The surface this nanobody came to cover is a mostly helical patch, edged by loops, on a DUF2007 domain-containing protein from Maricaulales. Every structure and binding change here came from computation, and none was observed in an experiment.

Target: MKEIIRTNDVVFLSYAEMVLRDAGLHPVIFDNHSSVLDGSVIAIQRRLMVLDEEENEARETVLAIKKEYDTDND

Starting nanobody: QVKLEESGGGLVQAGRSLRLSCAASEHLSSFKLMGWFRQAPGKERESVAVIVMSSGRTSYADSVKGRFTISRDNAKKTLYLQMNSLKPEDTAVYYCAAHRSRSSSSLSWGQGTQVTVSS

The two are predicted to dock like this:
């Protein structure tokens, strides 16, 4: 599998996963636990992964999402 | 500091509907992305529905597609979740979340509203 996104922005990550699934891709999210001492999640980064053959389409889709997401004025 | 306040939760029978509200302390145009999340006891928080504020594009978790609708009222600074055909598995604390347009670490959460669906 190929890593497309690594972030702690769970809202963006969830949106990207939903859009990729709607496009017929197979995203999977892996947790990357780095430090959880008291049940608080401080440094968790999550990884959005796709099948190896989906990498190019997934990266283009995420790029389009970021362009739409980063537009301040419609 | 952005404040988000959820309301509209409660105890309802399966098959009925609820509408959740998330009132924001500032205009919704300040956010690039807003969404609803939920967390059932003993489970991880999961995404339910997300809306891109610039385009109005929405996406839903498979488990709620066709039953839940995210929407907004910019004049009232409020995000909504219409939840139809509720099931016991929809029982959770529902959270509103928003990501600002100008800050890299600007994810904001509400305090949550409890939804309990009885059979």
């Amino acid at each position: 599998m190929k890593e497309i996104i690594r972030t702690n922005d769970v809202v963006f990550l969830s949106y990207a996963e939903m859009v990729l699934r709607d496009a017929g891709l197979h995203p999977v999210i892996f947790d990357n636990h780095s430090s959880v001492l008291d049940g608080s999640v401080i440094a968790i980064q999550r990884r959005l992964m796709v099948l190896d053959e989906e990498e190019n389409e997934a990266r283009e889709t995420v790029l389009a999402i970021k362009k739409e997401y980063d537009t301040d004025n419609d | 500091q952005v404040k988000l306040e959820e309301s509209g939760g409660g105890l309802v029978q399966a098959g009925r509907s609820l509408r959740l509200s998330c009132a924001a302390s500032e205009h919704l145009s300040s956010f690039k992305l807003m969404g609803w999340f939920r967390q059932a006891p003993g489970k991880e928080r999961e995404s339910v529905a997300v809306i891109v504020m610039s385009s109005g594009r929405t996406s839903y978790a498979d488990s709620v597609k066709g039953r839940f609708t995210i929407s907004r009222d910019n004049a009232k600074k409020t995000l909504y979740l219409q939840m139809n055909s509720l099931k016991p598995e929809d029982t959770a604390v529902y959270y509103c979340a928003a990501h600002r347009s100008r800050s890299s670490s600007s994810l904001s959460w509400g305090q949550g509203t409890q939804v309990t669906v009885s059979s």

Numbering is sequential along each chain, not an antibody scheme. Mutated residues are the binder's, the partners they touch are the target's, and "the parent" is the best design so far.

Step 1 was Ser54→Arg in CDR2. The starting design had no reliable pose, so the serine had no known partners. The mutation was predicted to preserve affinity. The pose stayed uncertain, and the parent was kept.

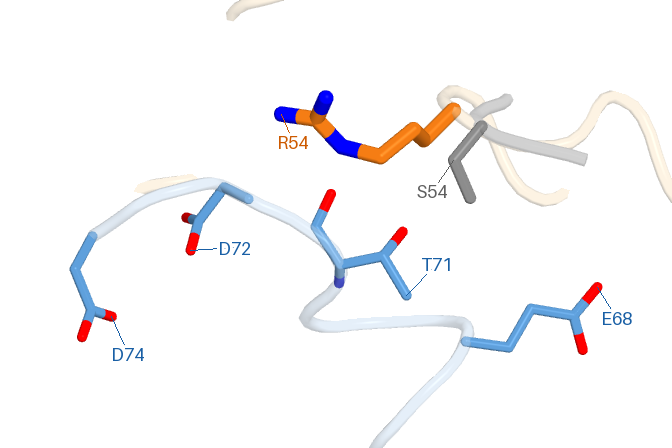
Ser54→Arg near target Glu68 and Asp72, with the old side chain gray, the new one orange and target residues blue. In every panel, a dashed line is a polar contact in that particular model; the text goes by what most predictions agree on, which may be fewer bonds.

Step 2 combined Ser55→Gly + Arg102→Ser + Leu107→Tyr across CDR2 and CDR3, again without known contacts. Predicted affinity weakened, and no dependable pose emerged to explain why.

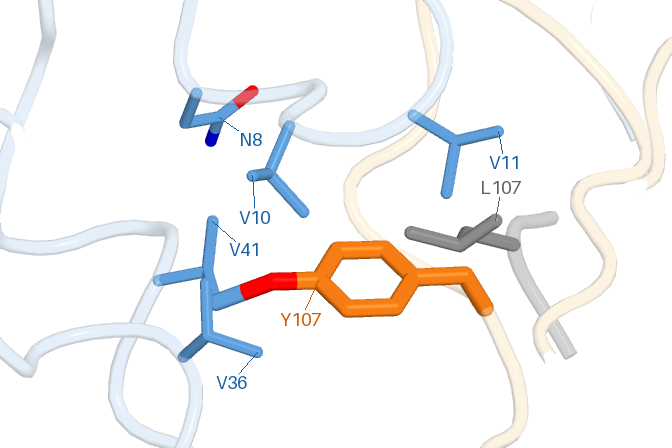
Leu107→Tyr near target Asn8, Val10 and Val11.

Step 3, Val50→Phe, changed another unplaced CDR2 residue. It yielded a binder expected to grip more firmly, and this became the parent. A pose now emerged, with the ring against Ser14, Tyr15 and Met18. It probably covered this largely nonpolar helix face as a short valine could not.

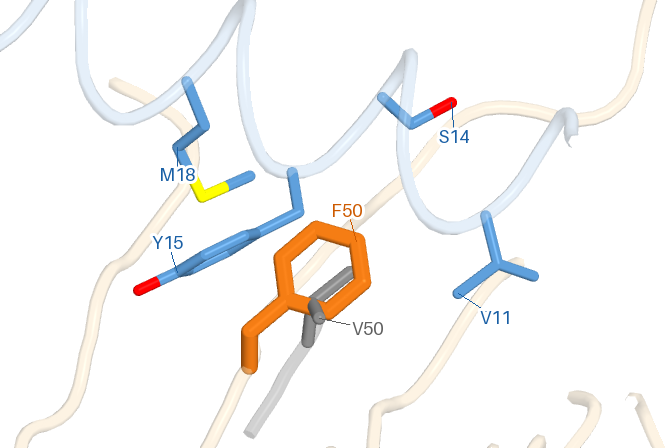
Val50→Phe with target Ser14, Tyr15 and Met18.

Step 4 was Phe50→Val + Val52→Ala + Ser104→Gly. Besides the ring's contacts, Val52 had touched Tyr15 and Glu68, and Ser104 had touched Asn8. Affinity was predicted to fall sharply. The pose became uncertain again, consistent with losing the ring, though all three side chains shrank together.

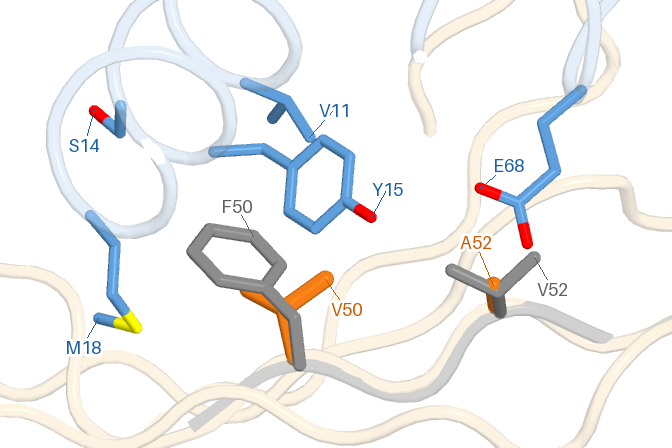
Phe50→Val + Val52→Ala, laid onto the parent's pose, with target Tyr15, Met18 and Glu68.

Step 5, His99→Ser in CDR3, replaced a residue that hydrogen-bonded to Asp9 and Tyr69 and leaned on the latter. Modelled affinity improved greatly, making this the parent. Serine kept those contacts and added Val11, while binder Leu33 reached Val11 and Phe12. Binder Lys32 and Trp109 lost contacts, but the smaller side chain seemingly let the surfaces sit closer.

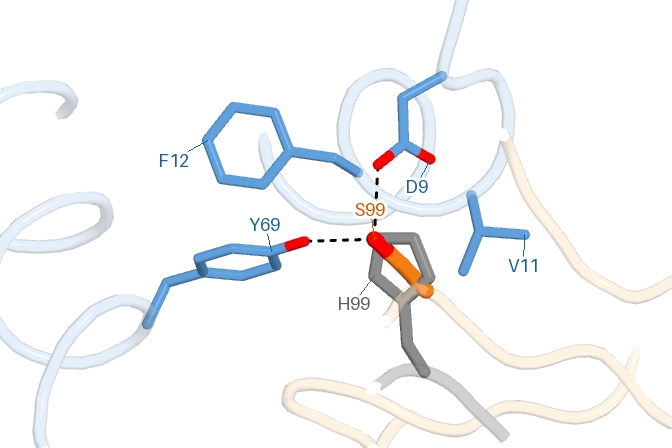
His99→Ser with target Asp9, Val11 and Tyr69.

Step 6 was Val52→Met + Arg100→Ser + Leu107→Val. Val52 lay against Tyr15 and Glu68, Arg100 grazed Tyr69, and Leu107 had no lasting partner. The computed grip was firmer, and all three were carried forward. Met52 also reached Tyr69, Val107 met Asp9 and Val11, and binder Trp109 found Val10. Extra packing was the likely reason, though no mutation could be credited alone.

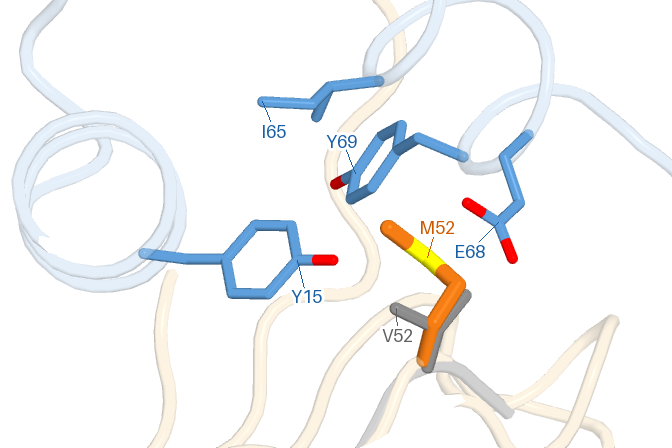
Val52→Met with target Tyr15, Glu68 and Tyr69.

Step 7 was Leu28→Thr + Leu33→Asn + Met52→Lys. In CDR1, Leu28 brushed Asn73 and Leu33 nestled among Val11, Phe12, Tyr15 and Tyr69, the last two shared with Met52. Predicted affinity dropped. The pose shifted, Asn33 and Lys52 hydrogen-bonded to the target backbone, and Lys52 paired with Asp72. Both left Tyr15, suggesting that polar bonds did not repay the lost hydrophobic contact.

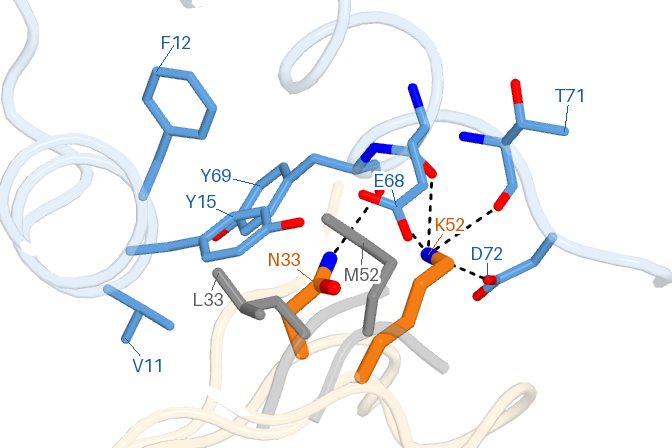
Met52→Lys + Leu33→Asn with target Tyr15, Tyr69 and Asp72.

Step 8 was Phe50→Pro + Ser55→Thr + Ser99→Gly. Phe50 covered the Tyr15 helix, Ser55 bonded to Glu68, and Ser99 to Asp9 and Tyr69. Modelled affinity weakened. Proline and threonine kept the same partners, but glycine lost both hydrogen bonds. That loss, or proline's smaller surface, may have been responsible.

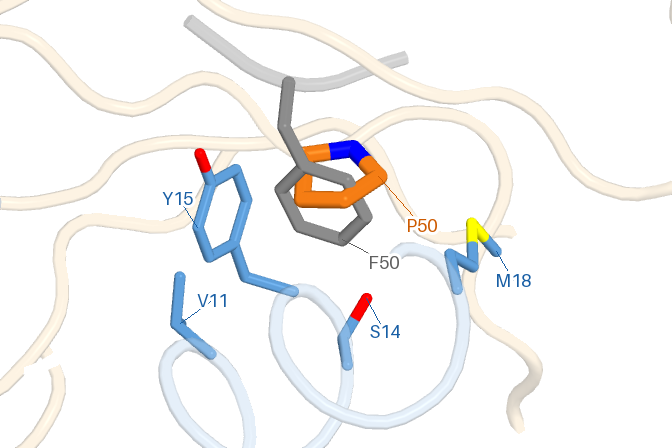
Phe50→Pro with target Ser14, Tyr15 and Met18.

Step 9, Lys32→Trp + Leu33→Trp + Phe50→Tyr, changed residues that together spanned Val11 to Met18 and touched Tyr69. The expected grip was far looser. The binder docked differently, with Trp32 on His26, Trp33 on Met1, and Tyr50 on Met1, Leu51 and Asp52. The original site probably could not take the combined bulk.

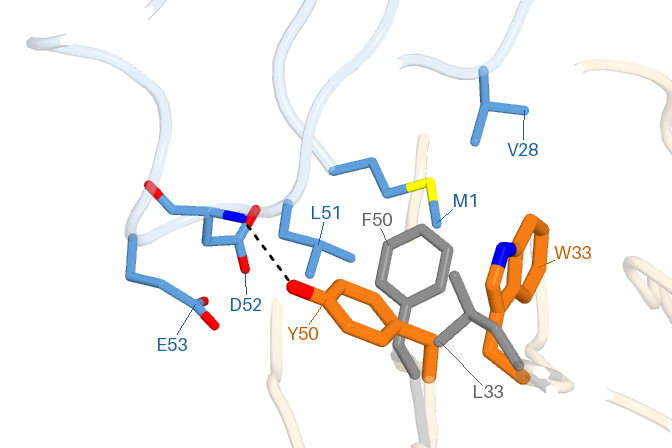
Phe50→Tyr + Leu33→Trp, with the parent laid onto the variant's pose, near target Met1, Leu51 and Asp52.

Step 10, Ser99→Tyr, replaced the serine tucked among Asp9, Val11 and Tyr69. It was predicted to reduce affinity greatly. Tyrosine touched Asp9 and Tyr69 without bonding to either, and binder Leu33 lost Phe12, as though the ring propped the interface open.

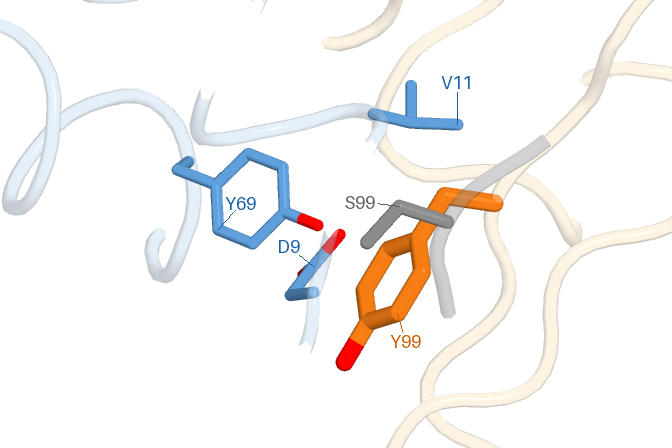
Ser99→Tyr with target Asp9, Val11 and Tyr69.

Step 11 was Ser29→Asp + Phe31→Leu + Val107→Leu. The first two bonded to Asn73 through their backbones, and Val107 rested on Asp9 and Val11. Computed affinity stayed about level, so the parent remained. Leu107 kept both partners while the Asn73 bonds vanished, suggesting that those mattered little.

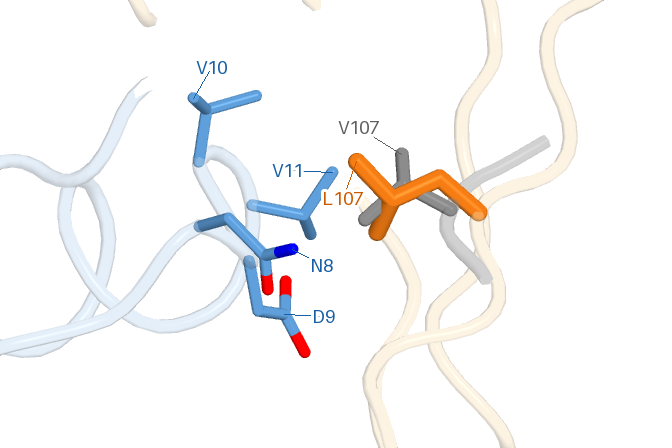
Val107→Leu with target Asp9 and Val11.

Step 12, Arg57→Lys, altered a CDR2 salt bridge to Glu68. The modelled grip was about as firm, and arginine stayed. Lysine made the same bridge, so either long, positive side chain apparently served.

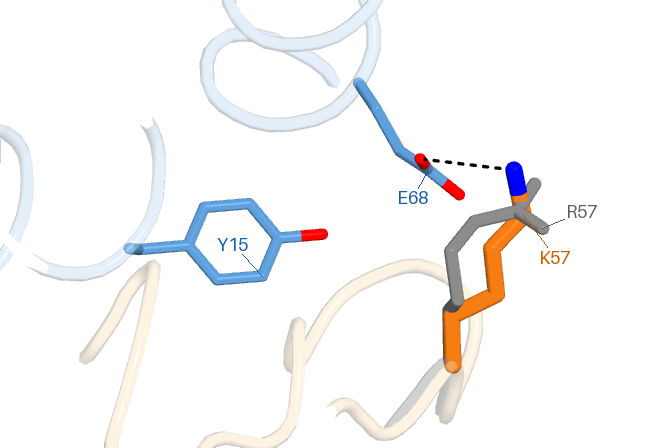
Arg57→Lys with target Tyr15 and Glu68.

Step 13 was Phe50→Leu + Ser99→Lys + Ser100→Gly, changing the ring on Tyr15 and Met18, the serine bonded to Asp9 and Tyr69, and a serine skimming Tyr69. Predicted affinity fell steeply. Leu50 kept the ring's partners, and Lys99 formed a salt bridge with Asp9 but lost Val11 and the Tyr69 bond. Crowding at 99 was a plausible cause, though not isolated.

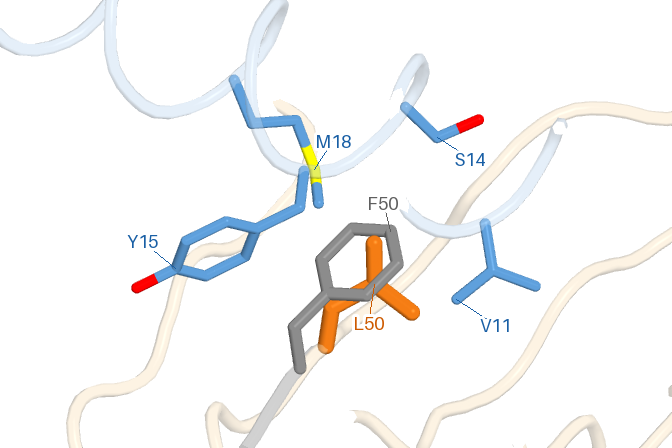
Phe50→Leu with target Ser14, Tyr15 and Met18.

Step 14, Ser59→Gly, removed a CDR2 side chain resting on Met18. Expected affinity was essentially unchanged, and the parent stood. Glycine only grazed Met18, so this contact was probably minor.

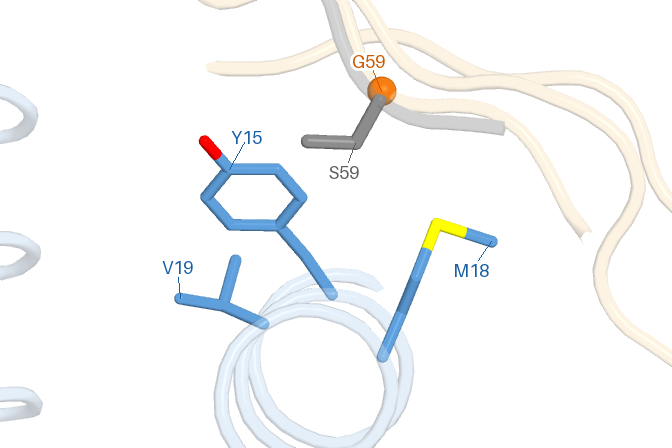
Ser59→Gly with target Tyr15 and Met18.

Step 15, Ser99→Arg, returned to the serine bonded to Asp9 and Tyr69. The computed grip was much weaker. Arginine made a salt bridge with Asp9 but lost Val11, and binder Leu33 again left Phe12. Size appeared to outweigh complementary charge.

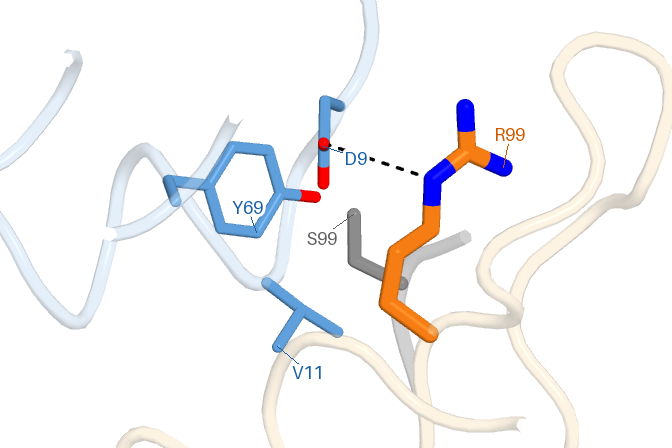
Ser99→Arg with target Asp9, Val11 and Tyr69.

Step 16 was Leu28→Ser + Leu33→Gln + Ser54→Thr. Leu28 brushed Asn73, Leu33 filled the hydrophobic cluster, and Ser54 touched Thr71 and bonded to Glu68's backbone and Asn73. A large affinity loss was predicted. Gln33 lost Val11, and Thr54 lost Thr71 and the Asn73 bond. Burying a polar amide among nonpolar groups may have cost the most.

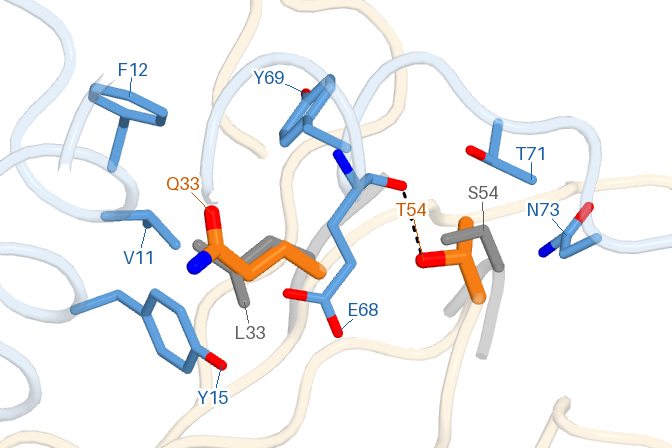
Leu33→Gln + Ser54→Thr with target Val11, Phe12, Tyr15 and Glu68.

Step 17 was Met52→Ile + Ser99→Arg + Val107→Leu. Met52 and Ser99 both contacted Tyr69, while Val107 lay on Asp9 and Val11. Modelled affinity weakened greatly. Ile52 lost Tyr69 and Leu107 lost Asp9. Arg99 bonded to both, yet binder Leu33 lost Phe12, and the arginine alone had already produced a large predicted drop.

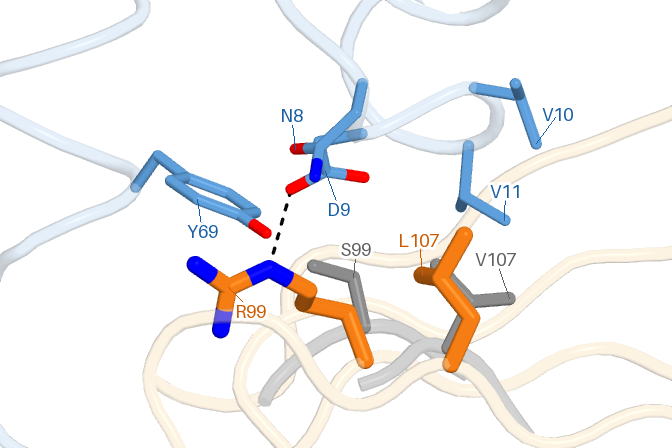
Ser99→Arg + Val107→Leu with target Asp9, Val11 and Tyr69.

Step 18 was Phe31→Thr + Lys32→Ala + Met52→Asn. Phe31's backbone bonded to Asn73, Lys32 lay on Tyr69, and Met52 spanned Tyr15, Glu68 and Tyr69. The expected grip was far weaker. Ala32 still touched Tyr69, but Asn52 left Tyr15 and scarcely reached the others. The Asn73 bonds also went, but they had seemed dispensable in step 11, so lost packing was the likelier cause.

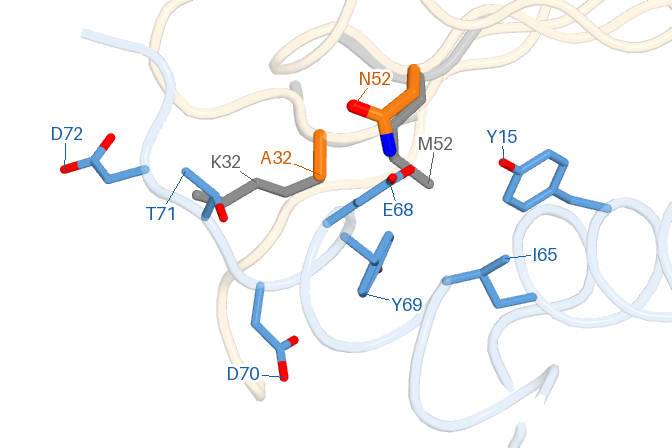
Met52→Asn + Lys32→Ala with target Tyr15, Glu68 and Tyr69.

The best design overall came from step 6 and carried Val50→Phe + Val52→Met + His99→Ser + Arg100→Ser + Leu107→Val. It had a confidently modelled interface and was predicted to bind far better than the start.

Final nanobody: QVKLEESGGGLVQAGRSLRLSCAASEHLSSFKLMGWFRQAPGKERESVAFIMMSSGRTSYADSVKGRFTISRDNAKKTLYLQMNSLKPEDTAVYYCAASSSRSSSSVSWGQGTQVTVSS

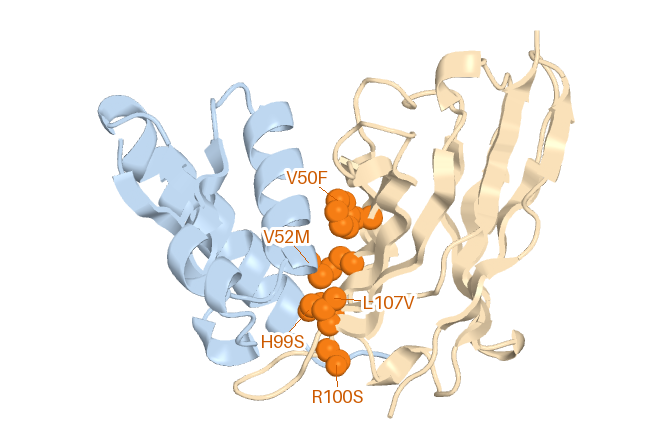
The final complex, with the target pale blue, the binder pale orange and side chains that differ from the start as orange spheres.

On this target, the predictions favored close hydrophobic coverage of Val11, Phe12, Tyr15, Met18 and Tyr69. The clearest evidence was for phenylalanine at binder position 50, over Tyr15 and Met18, and a small hydrogen-bonding serine at 99, between Asp9 and Tyr69. Leucine at 33 and methionine at 52 completed the core, though they were tested only alongside other mutations. At the rim, arginine or lysine at 57 suited Glu68, while position 59 and the bonds to Asn73 looked forgiving. The predictions argued against bulky residues at 99, even ones offering a salt bridge, and more tentatively against polar residues at 33 or 52 and against enlarging several core side chains at once.